# Side-chain replacements in a minibinder against a DUF2267 protein

A phenylalanine sits at the end of a helix in the target, a DUF2267 domain-containing protein from Dongia. It has a cluster of leucines to one side and a loop bearing tryptophan and methionine to the other. A 72-residue minibinder is modelled with two helices lying across this surface. All structures and binding effects described here are computed, not measured.

Target sequence: MSKDHLPILDKSIEDVHLWLNALMRHLDGRDRVQAFHVLKAVLHALRDRIGPENAVHFSAQLPLLIRGLFFEGWKMSAPASHERHVADFLEHVACSLDENHRGNLEGAVRAVFAVIWERVDQGEVAKLMRILPADIRALWQSPAVSARMTRG

Starting binder sequence: HRRRSRDTEEVIRILRQGEEALDAILRYRERQLRVLEQNGDRSGAAEVEAQIAAARQQRRQFSALLRAIERQ

This is the structural model for those sequences.
Amino acid sequence: MSKDHLPILDKSIEDVHLWLNALMRHLDGRDRVQAFHVLKAVLHALRDRIGPENAVHFSAQLPLLIRGLFFEGWKMSAPASHERHVADFLEHVACSLDENHRGNLEGAVRAVFAVIWERVDQGEVAKLMRILPADIRALWQSPAVSARMTRG
Amino acid sequence: HRRRSRDTEEVIRILRQGEEALDAILRYRERQLRVLEQNGDRSGAAEVEAQIAAARQQRRQFSALLRAIERQ
Repeated sequence: MSKDHLPILDKSIEDVHLWLNALMRHLDGRDRVQAFHVLKAVLHALRDRIGPENAVHFSAQLPLLIRGLFFEGWKMSAPASHERHVADFLEHVACSLDENHRGNLEGAVRAVFAVIWERVDQGEVAKLMRILPADIRALWQSPAVSARMTRG
Repeated sequence: HRRRSRDTEEVIRILRQGEEALDAILRYRERQLRVLEQNGDRSGAAEVEAQIAAARQQRRQFSALLRAIERQ
């Protein structure tokens, strides 16, 4: 009997669970499937916005399965998106979500950004934030969320 | 003990998509490098070479886990 025990695979799956559990603590009323779709949509919008060089660099900070999700469906030949304002970025995220997952879209994006802040090296997050326009960067650093994350 | 075969298949699918994405990235960067070398842009070429090396390292990470799964 092959042993089903593959510690590297188990660790990779556990990392996905840790990210989804952290995200669900920030998302009101959403189940795990909804959290998963929100995570993917926000990661894809972020990937598309920061351009290929920055996306590949940032992706190295993600656990391997989250990194694979980050790369999913990536059309390298398409130009990087150029959203400057929150509404445009939220519209990009919304395009990847069906109607059932679009409630409180800004809150969902802030929740994903909070999870990234919690689980990715903060020096690397700071580099990522410098790439983003100020309006979009502000989704990342709400004063209340940043204060709690800094003390925690 | 329920690594249901569906969960493993989903993981394999994700990892293969990571490999495919990095292959596409590498093809694009390799074309970019050839253009920079043809134009004599040495600093641009060096930057793209570093990006190629980083992308290859990431591709190896996806491939290594896929190979480990296949050995089970």

Each trial makes one or more replacements in the current lead, the best design so far, and is judged against it. The starting binder is the first lead.

## Trial 1: Q17N/Q61V

The pair Q17N/Q61V gives a much poorer predicted binder. In the lead, Q17 on the binder's first helix rests against target E72, while Q61 on the second helix forms a hydrogen bond with target R67. Asparagine keeps the amide but shortens its reach, and valine has no side-chain group able to accept a hydrogen bond. The variant cannot be placed reliably on the target, and either replacement could be responsible. Neither is kept.

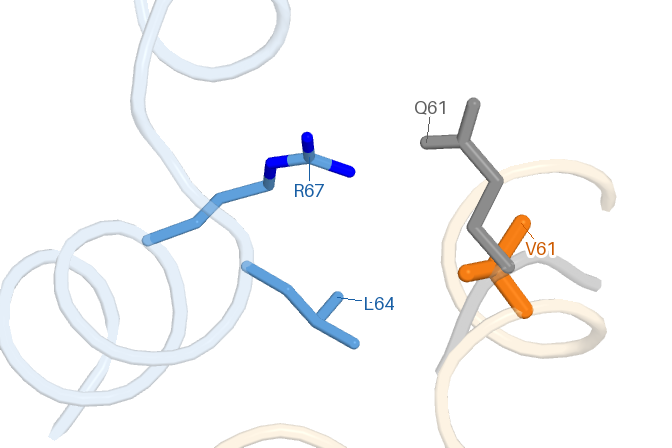
Q61V beside target L64 and R67, with the old side chain in gray, the new one in orange and target residues in blue. These views use one predicted model apiece and draw its polar contacts as dashes; the text counts only contacts that most of the models share.

## Trial 2: F62W

F62W is predicted to be strongly deleterious. Binder F62, on the second helix, nestles among target L64, R67, G68 and F71. Because glycine has no side chain, G68 lets a flat ring come close to the target helix. Tryptophan is also aromatic, yet no dependable complex emerges with it, which suggests that the space is too tight for its larger double ring. F62 stays.

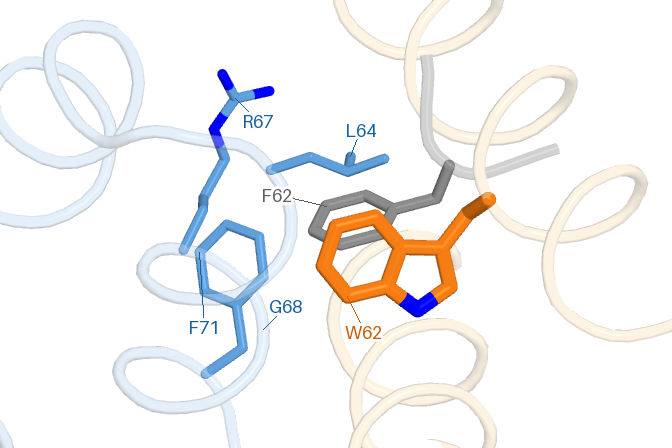
F62W among target L64, R67, G68 and F71.

## Trial 3: A21E/Q61L

With A21E/Q61L, predicted affinity is much lower. The small methyl group of binder A21, on the first helix, touches target F71. Glutamate brings bulk and negative charge to that ring, not far from the acidic target E72. Leucine at binder position 61 cannot reproduce the hydrogen bond to target R67.

The binding mode becomes uncertain, and the pair is dropped. Both variants lacking Q61 fare badly, but each carries another replacement, so the value of that hydrogen bond is unresolved.

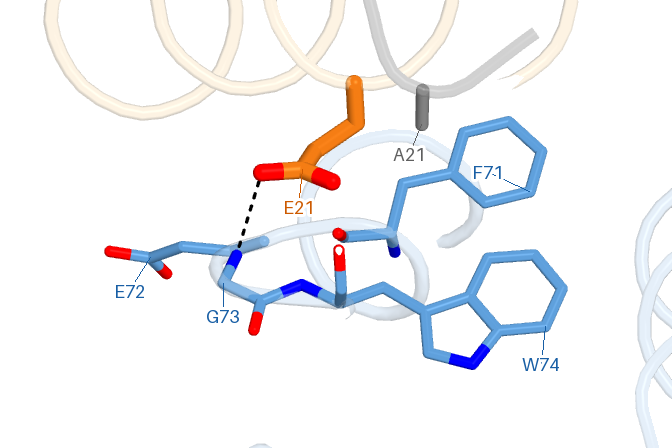
A21E next to target F71, E72, G73 and W74.

## Trial 4: Q58H

The predicted effect of Q58H is negative. Binder Q58, on the second helix, hydrogen-bonds to target S59 and the backbone of V56, and lies against A60. Histidine preserves all of this, adds a hydrogen bond to target R67, and sets its ring against R67 and F71.

Locally that looks attractive, but on the first helix binder I25 loses its contact with target V56, and binder R29 stops packing against target E53. Those losses may outweigh the gains, so a replacement needs to be read across the whole interface. The lead is unchanged.

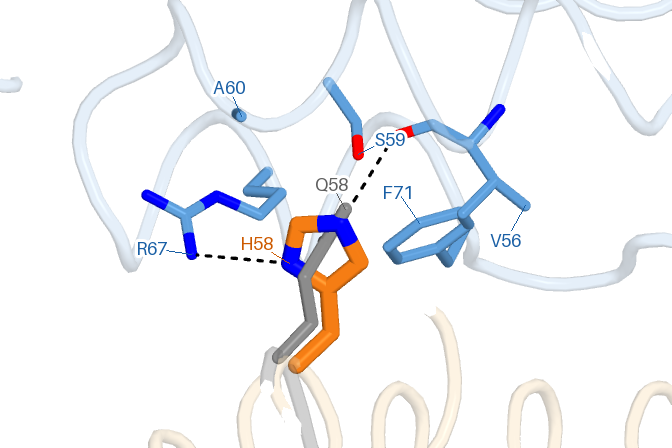
Q58H with target V56, S59, A60, R67 and F71.

## Trial 5: L15E/L65Q

L15E/L65Q makes a far poorer predicted binder. Binder L15, on the first helix, contacts target L64 and L65. The binder's own L65, on the second helix, meets target I8, L9 and L64. Together they cover a continuous hydrophobic patch.

Glutamate and glutamine would give up water on burial here and find few polar partners in return. That plausibly explains why no convincing bound arrangement is found, although the two effects cannot be separated. Both leucines remain.

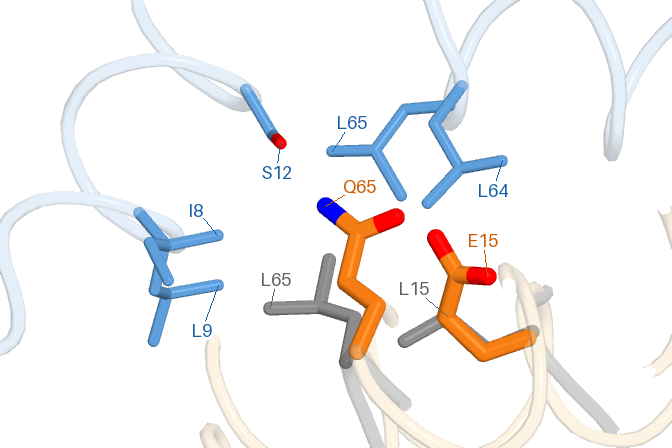
L65Q and L15E, overlaid on the earlier design's pose, with target I8, L9, S12, L64 and L65.

## Trial 6: V11N/Q17W

Predicted affinity falls sharply with V11N/Q17W. Both positions lie on the binder's first helix, where V11 touches target L65 and Q17 touches target E72. Asparagine presents a polar amide to a leucine, while tryptophan puts a bulky ring beside a charged loop residue. Either could be a mismatch, and the modelled complex is too uncertain to show which matters more. The variant is set aside.

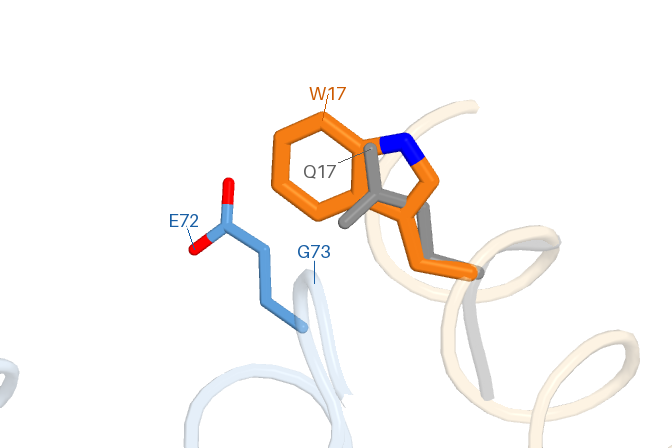
Q17W, overlaid on the earlier design's pose, near target E72 and G73.

## Trial 7: I25M/L65E

The combination I25M/L65E is predicted to be highly deleterious. Binder I25, on the first helix, fits against target V56, W74 and M76. Methionine keeps V56 and M76 but loses the tryptophan. At binder position 65, glutamate still reaches target I8 and L64 but no longer L9, which binder T8 now touches.

A carboxylate among nonpolar side chains is a likely cost, since remaining in contact does not make the chemistry compatible. The lost W74 contact may contribute too. Neither replacement is carried forward.

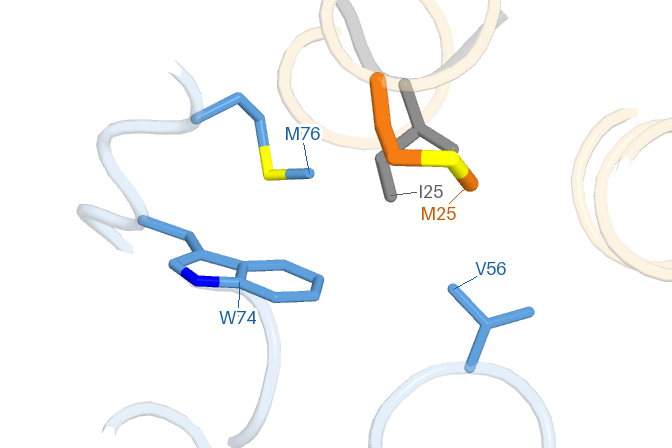
I25M against target V56, W74 and M76.

## Trial 8: R29E/F62Q

R29E/F62Q has a large negative predicted effect. Binder R29, on the first helix, forms a salt bridge with target E53, and glutamate would turn that attraction into repulsion. Glutamine at binder position 62 removes the ring seated among target L64, R67, G68 and F71.

No trustworthy placement results, and the lead stands. The outcome fits a need for phenylalanine at position 62, as F62W suggests, but the simultaneous charge reversal prevents a firm attribution.

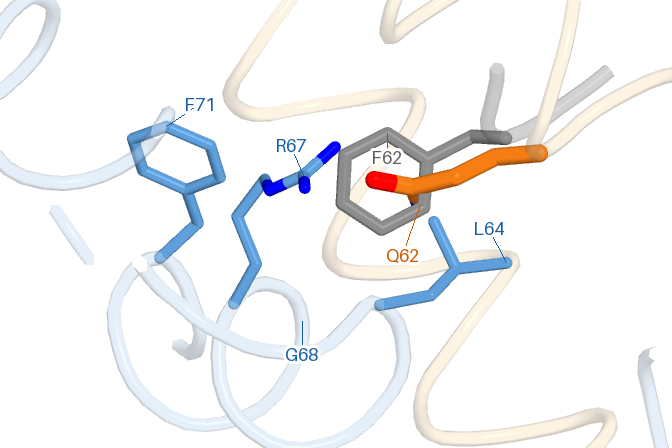
F62Q among target L64, R67, G68 and F71.

## Trial 9: V11A

V11A is predicted to be beneficial. Alanine keeps the contact that binder V11 makes with target L65, using a smaller side chain. Elsewhere, binder D7 comes to rest against target I13, and binder Q51 gains a hydrogen bond to target E53, while binder R29 loses both its packing and its salt bridge with E53.

Trimming the valine may let the first helix settle differently, and alanine also favors helical structure. Evidently the R29 salt bridge is not essential in this setting. The V11A variant becomes the current lead.

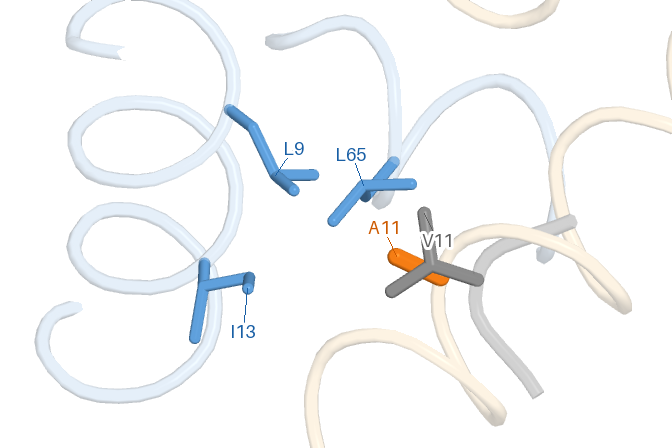
V11A near target L9, I13 and L65.

## Trial 10: R13H/Q58H

Adding R13H/Q58H yields a better predicted binder. In the current lead, R13 on the first helix forms a salt bridge with target E72, whereas H13 has no persistent partner on the target. H58 retains the hydrogen bonds of Q58 to target S59 and the V56 backbone, adds one to R67, and packs against A60, R67 and F71. Binder E10 gains a salt bridge with target R32, and binder I25 loses target V56.

Q58H alone is predicted to be deleterious in the starting binder, with the same local contacts, so those contacts cannot be the whole explanation. One possibility is that disturbing R29 no longer costs anything, since V11A has already separated it from target E53. Another is that R13H drives the gain. Both replacements join V11A in the current lead.

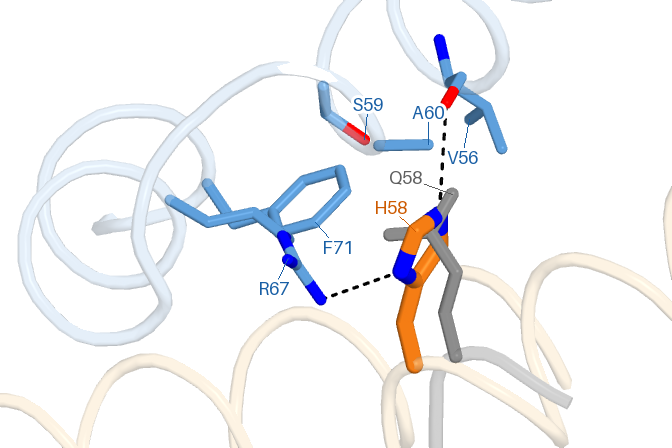
Q58H with target V56, S59, A60, R67 and F71.

## Trial 11: Q17E/A54D

Predicted affinity is lower for Q17E/A54D. Glutamate at binder position 17 still lies against target E72, but now brings two negative charges together. On the second helix, D54 only grazes target V56, just as A54 does. The salt bridge from binder E10 to target R32 disappears, as does the contact between binder Y28 and target S77.

Repulsion from E72 is a reasonable explanation, though A54D is not tested separately. The current lead keeps Q17 and A54.

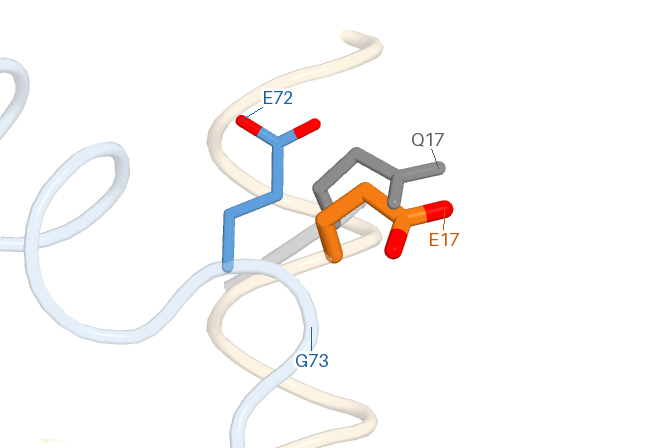
Q17E beside target E72 and G73.

## Trial 12: A64E

A64E is predicted to be neutral. Although binder position 64 lies between F62 and L65 along the second helix, neither alanine nor glutamate there makes lasting contact with the target. The new charge presumably stays in solvent. With no clear gain, it is not adopted.

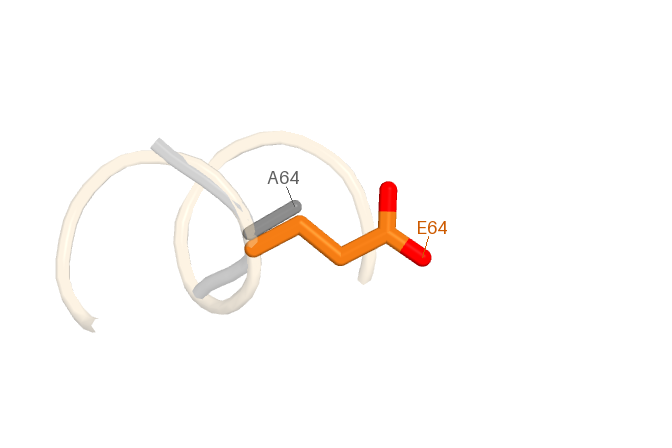
A64E, with no target residue near enough to be drawn.

## Trial 13: L22R

The predicted effect of L22R is strongly negative. Binder L22, on the first helix, packs against target F71. Arginine can pair with an aromatic ring, but here it would bring a long, positively charged side chain into a nonpolar contact near target R67. Crowding, burial of charge or repulsion could each explain why the variant has no well-defined bound position. L22 is retained.

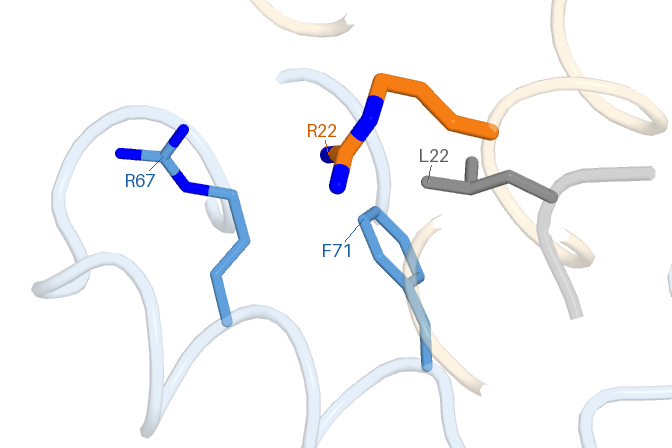
L22R near target R67 and F71.

## Trial 14: Q57R

Q57R leaves predicted affinity essentially unchanged. Binder position 57 adjoins H58 on the second helix, but neither glutamine nor arginine engages the target consistently. Successive helix residues point about a hundred degrees apart, so a neighbor of an interface residue can have little role in binding. The current lead keeps Q57.

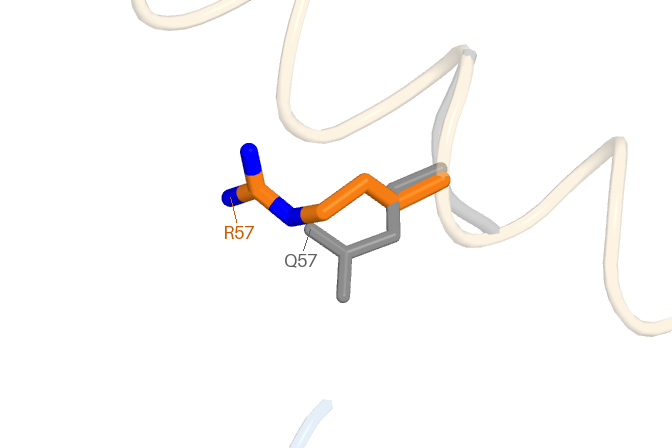
Q57R, with no target residue within drawing range.

## Trial 15: Y28H

For Y28H, the predicted effect is negligible. Binder Y28, on the first helix, leans on target M76 and S77 in the loop. The smaller histidine ring keeps M76 and lets go of S77, suggesting that the serine contact contributes little. Y28 remains in the current lead.

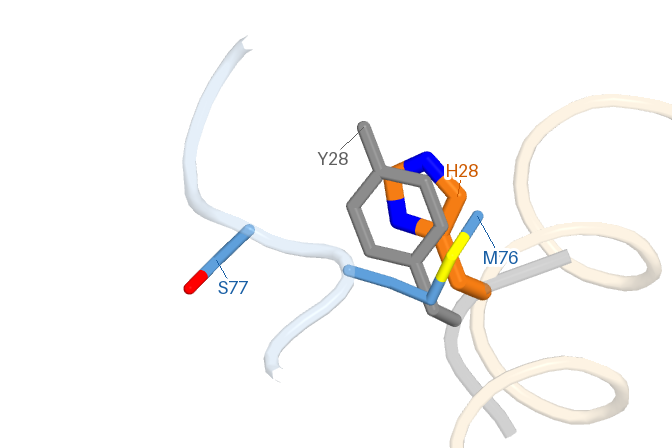
Y28H beside target M76 and S77.

## Trial 16: I14L/L15A

I14L/L15A produces a poorer predicted binder. On the first helix, binder I14 covers target L65, G68 and L69, and leucine, branching farther from the backbone, loses G68. Shortening binder L15 to alanine gives up target L64 and leaves only a glancing contact with target L65.

Both replacements are nonpolar, so the loss probably reflects less complete filling of the surface, though their shares are unknown. The pair is not kept.

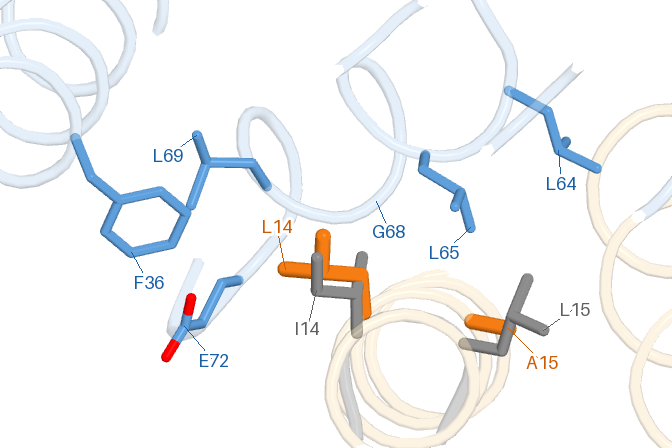
I14L and L15A with target F36, L64, L65, G68, L69 and E72.

## The final design

The best design overall comes from trial 10 and carries V11A/R13H/Q58H. It is a much better predicted binder than the starting sequence, and its interface is modelled with confidence.

Final binder sequence: HRRRSRDTEEAIHILRQGEEALDAILRYRERQLRVLEQNGDRSGAAEVEAQIAAARQHRRQFSALLRAIERQ

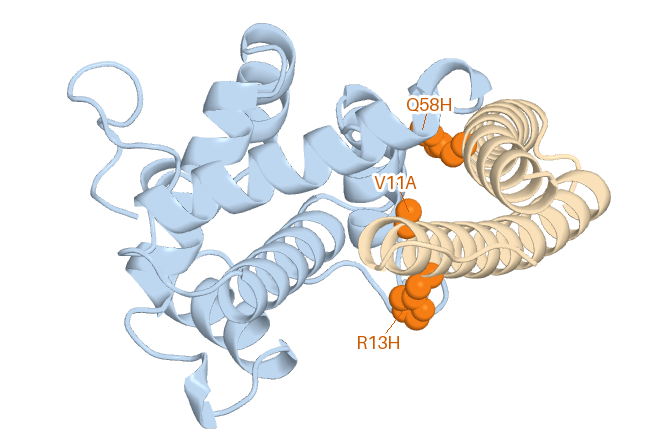
The whole final complex, with the target in pale blue, the binder in pale orange and the side chains that differ from the start as orange spheres.

## What this target wants from a binder

The predictions favor a closely fitted nonpolar center. Binder F62 lies against target L64, R67, G68 and F71, while A21, L22 and I25 also surround F71. The clearest evidence supports phenylalanine over tryptophan at position 62 and leucine over arginine at 22. Paired replacements suggest keeping binder I14, L15 and L65 large and hydrophobic over the target's leucine patch, whereas position 11 does better with alanine than valine.

Around this center, the modelled interface uses polar side chains: binder H58 bonds to target S59, R67 and the V56 backbone, Q61 to R67, and E10 to R32. Histidine at 58 is favored only in the company of V11A and R13H. Binder positions 28, 57 and 64 tolerate the replacements tried.

The predictions argue against charged or polar groups on the hydrophobic patch, extra bulk at binder position 62 and, more tentatively, negative charge facing target E72.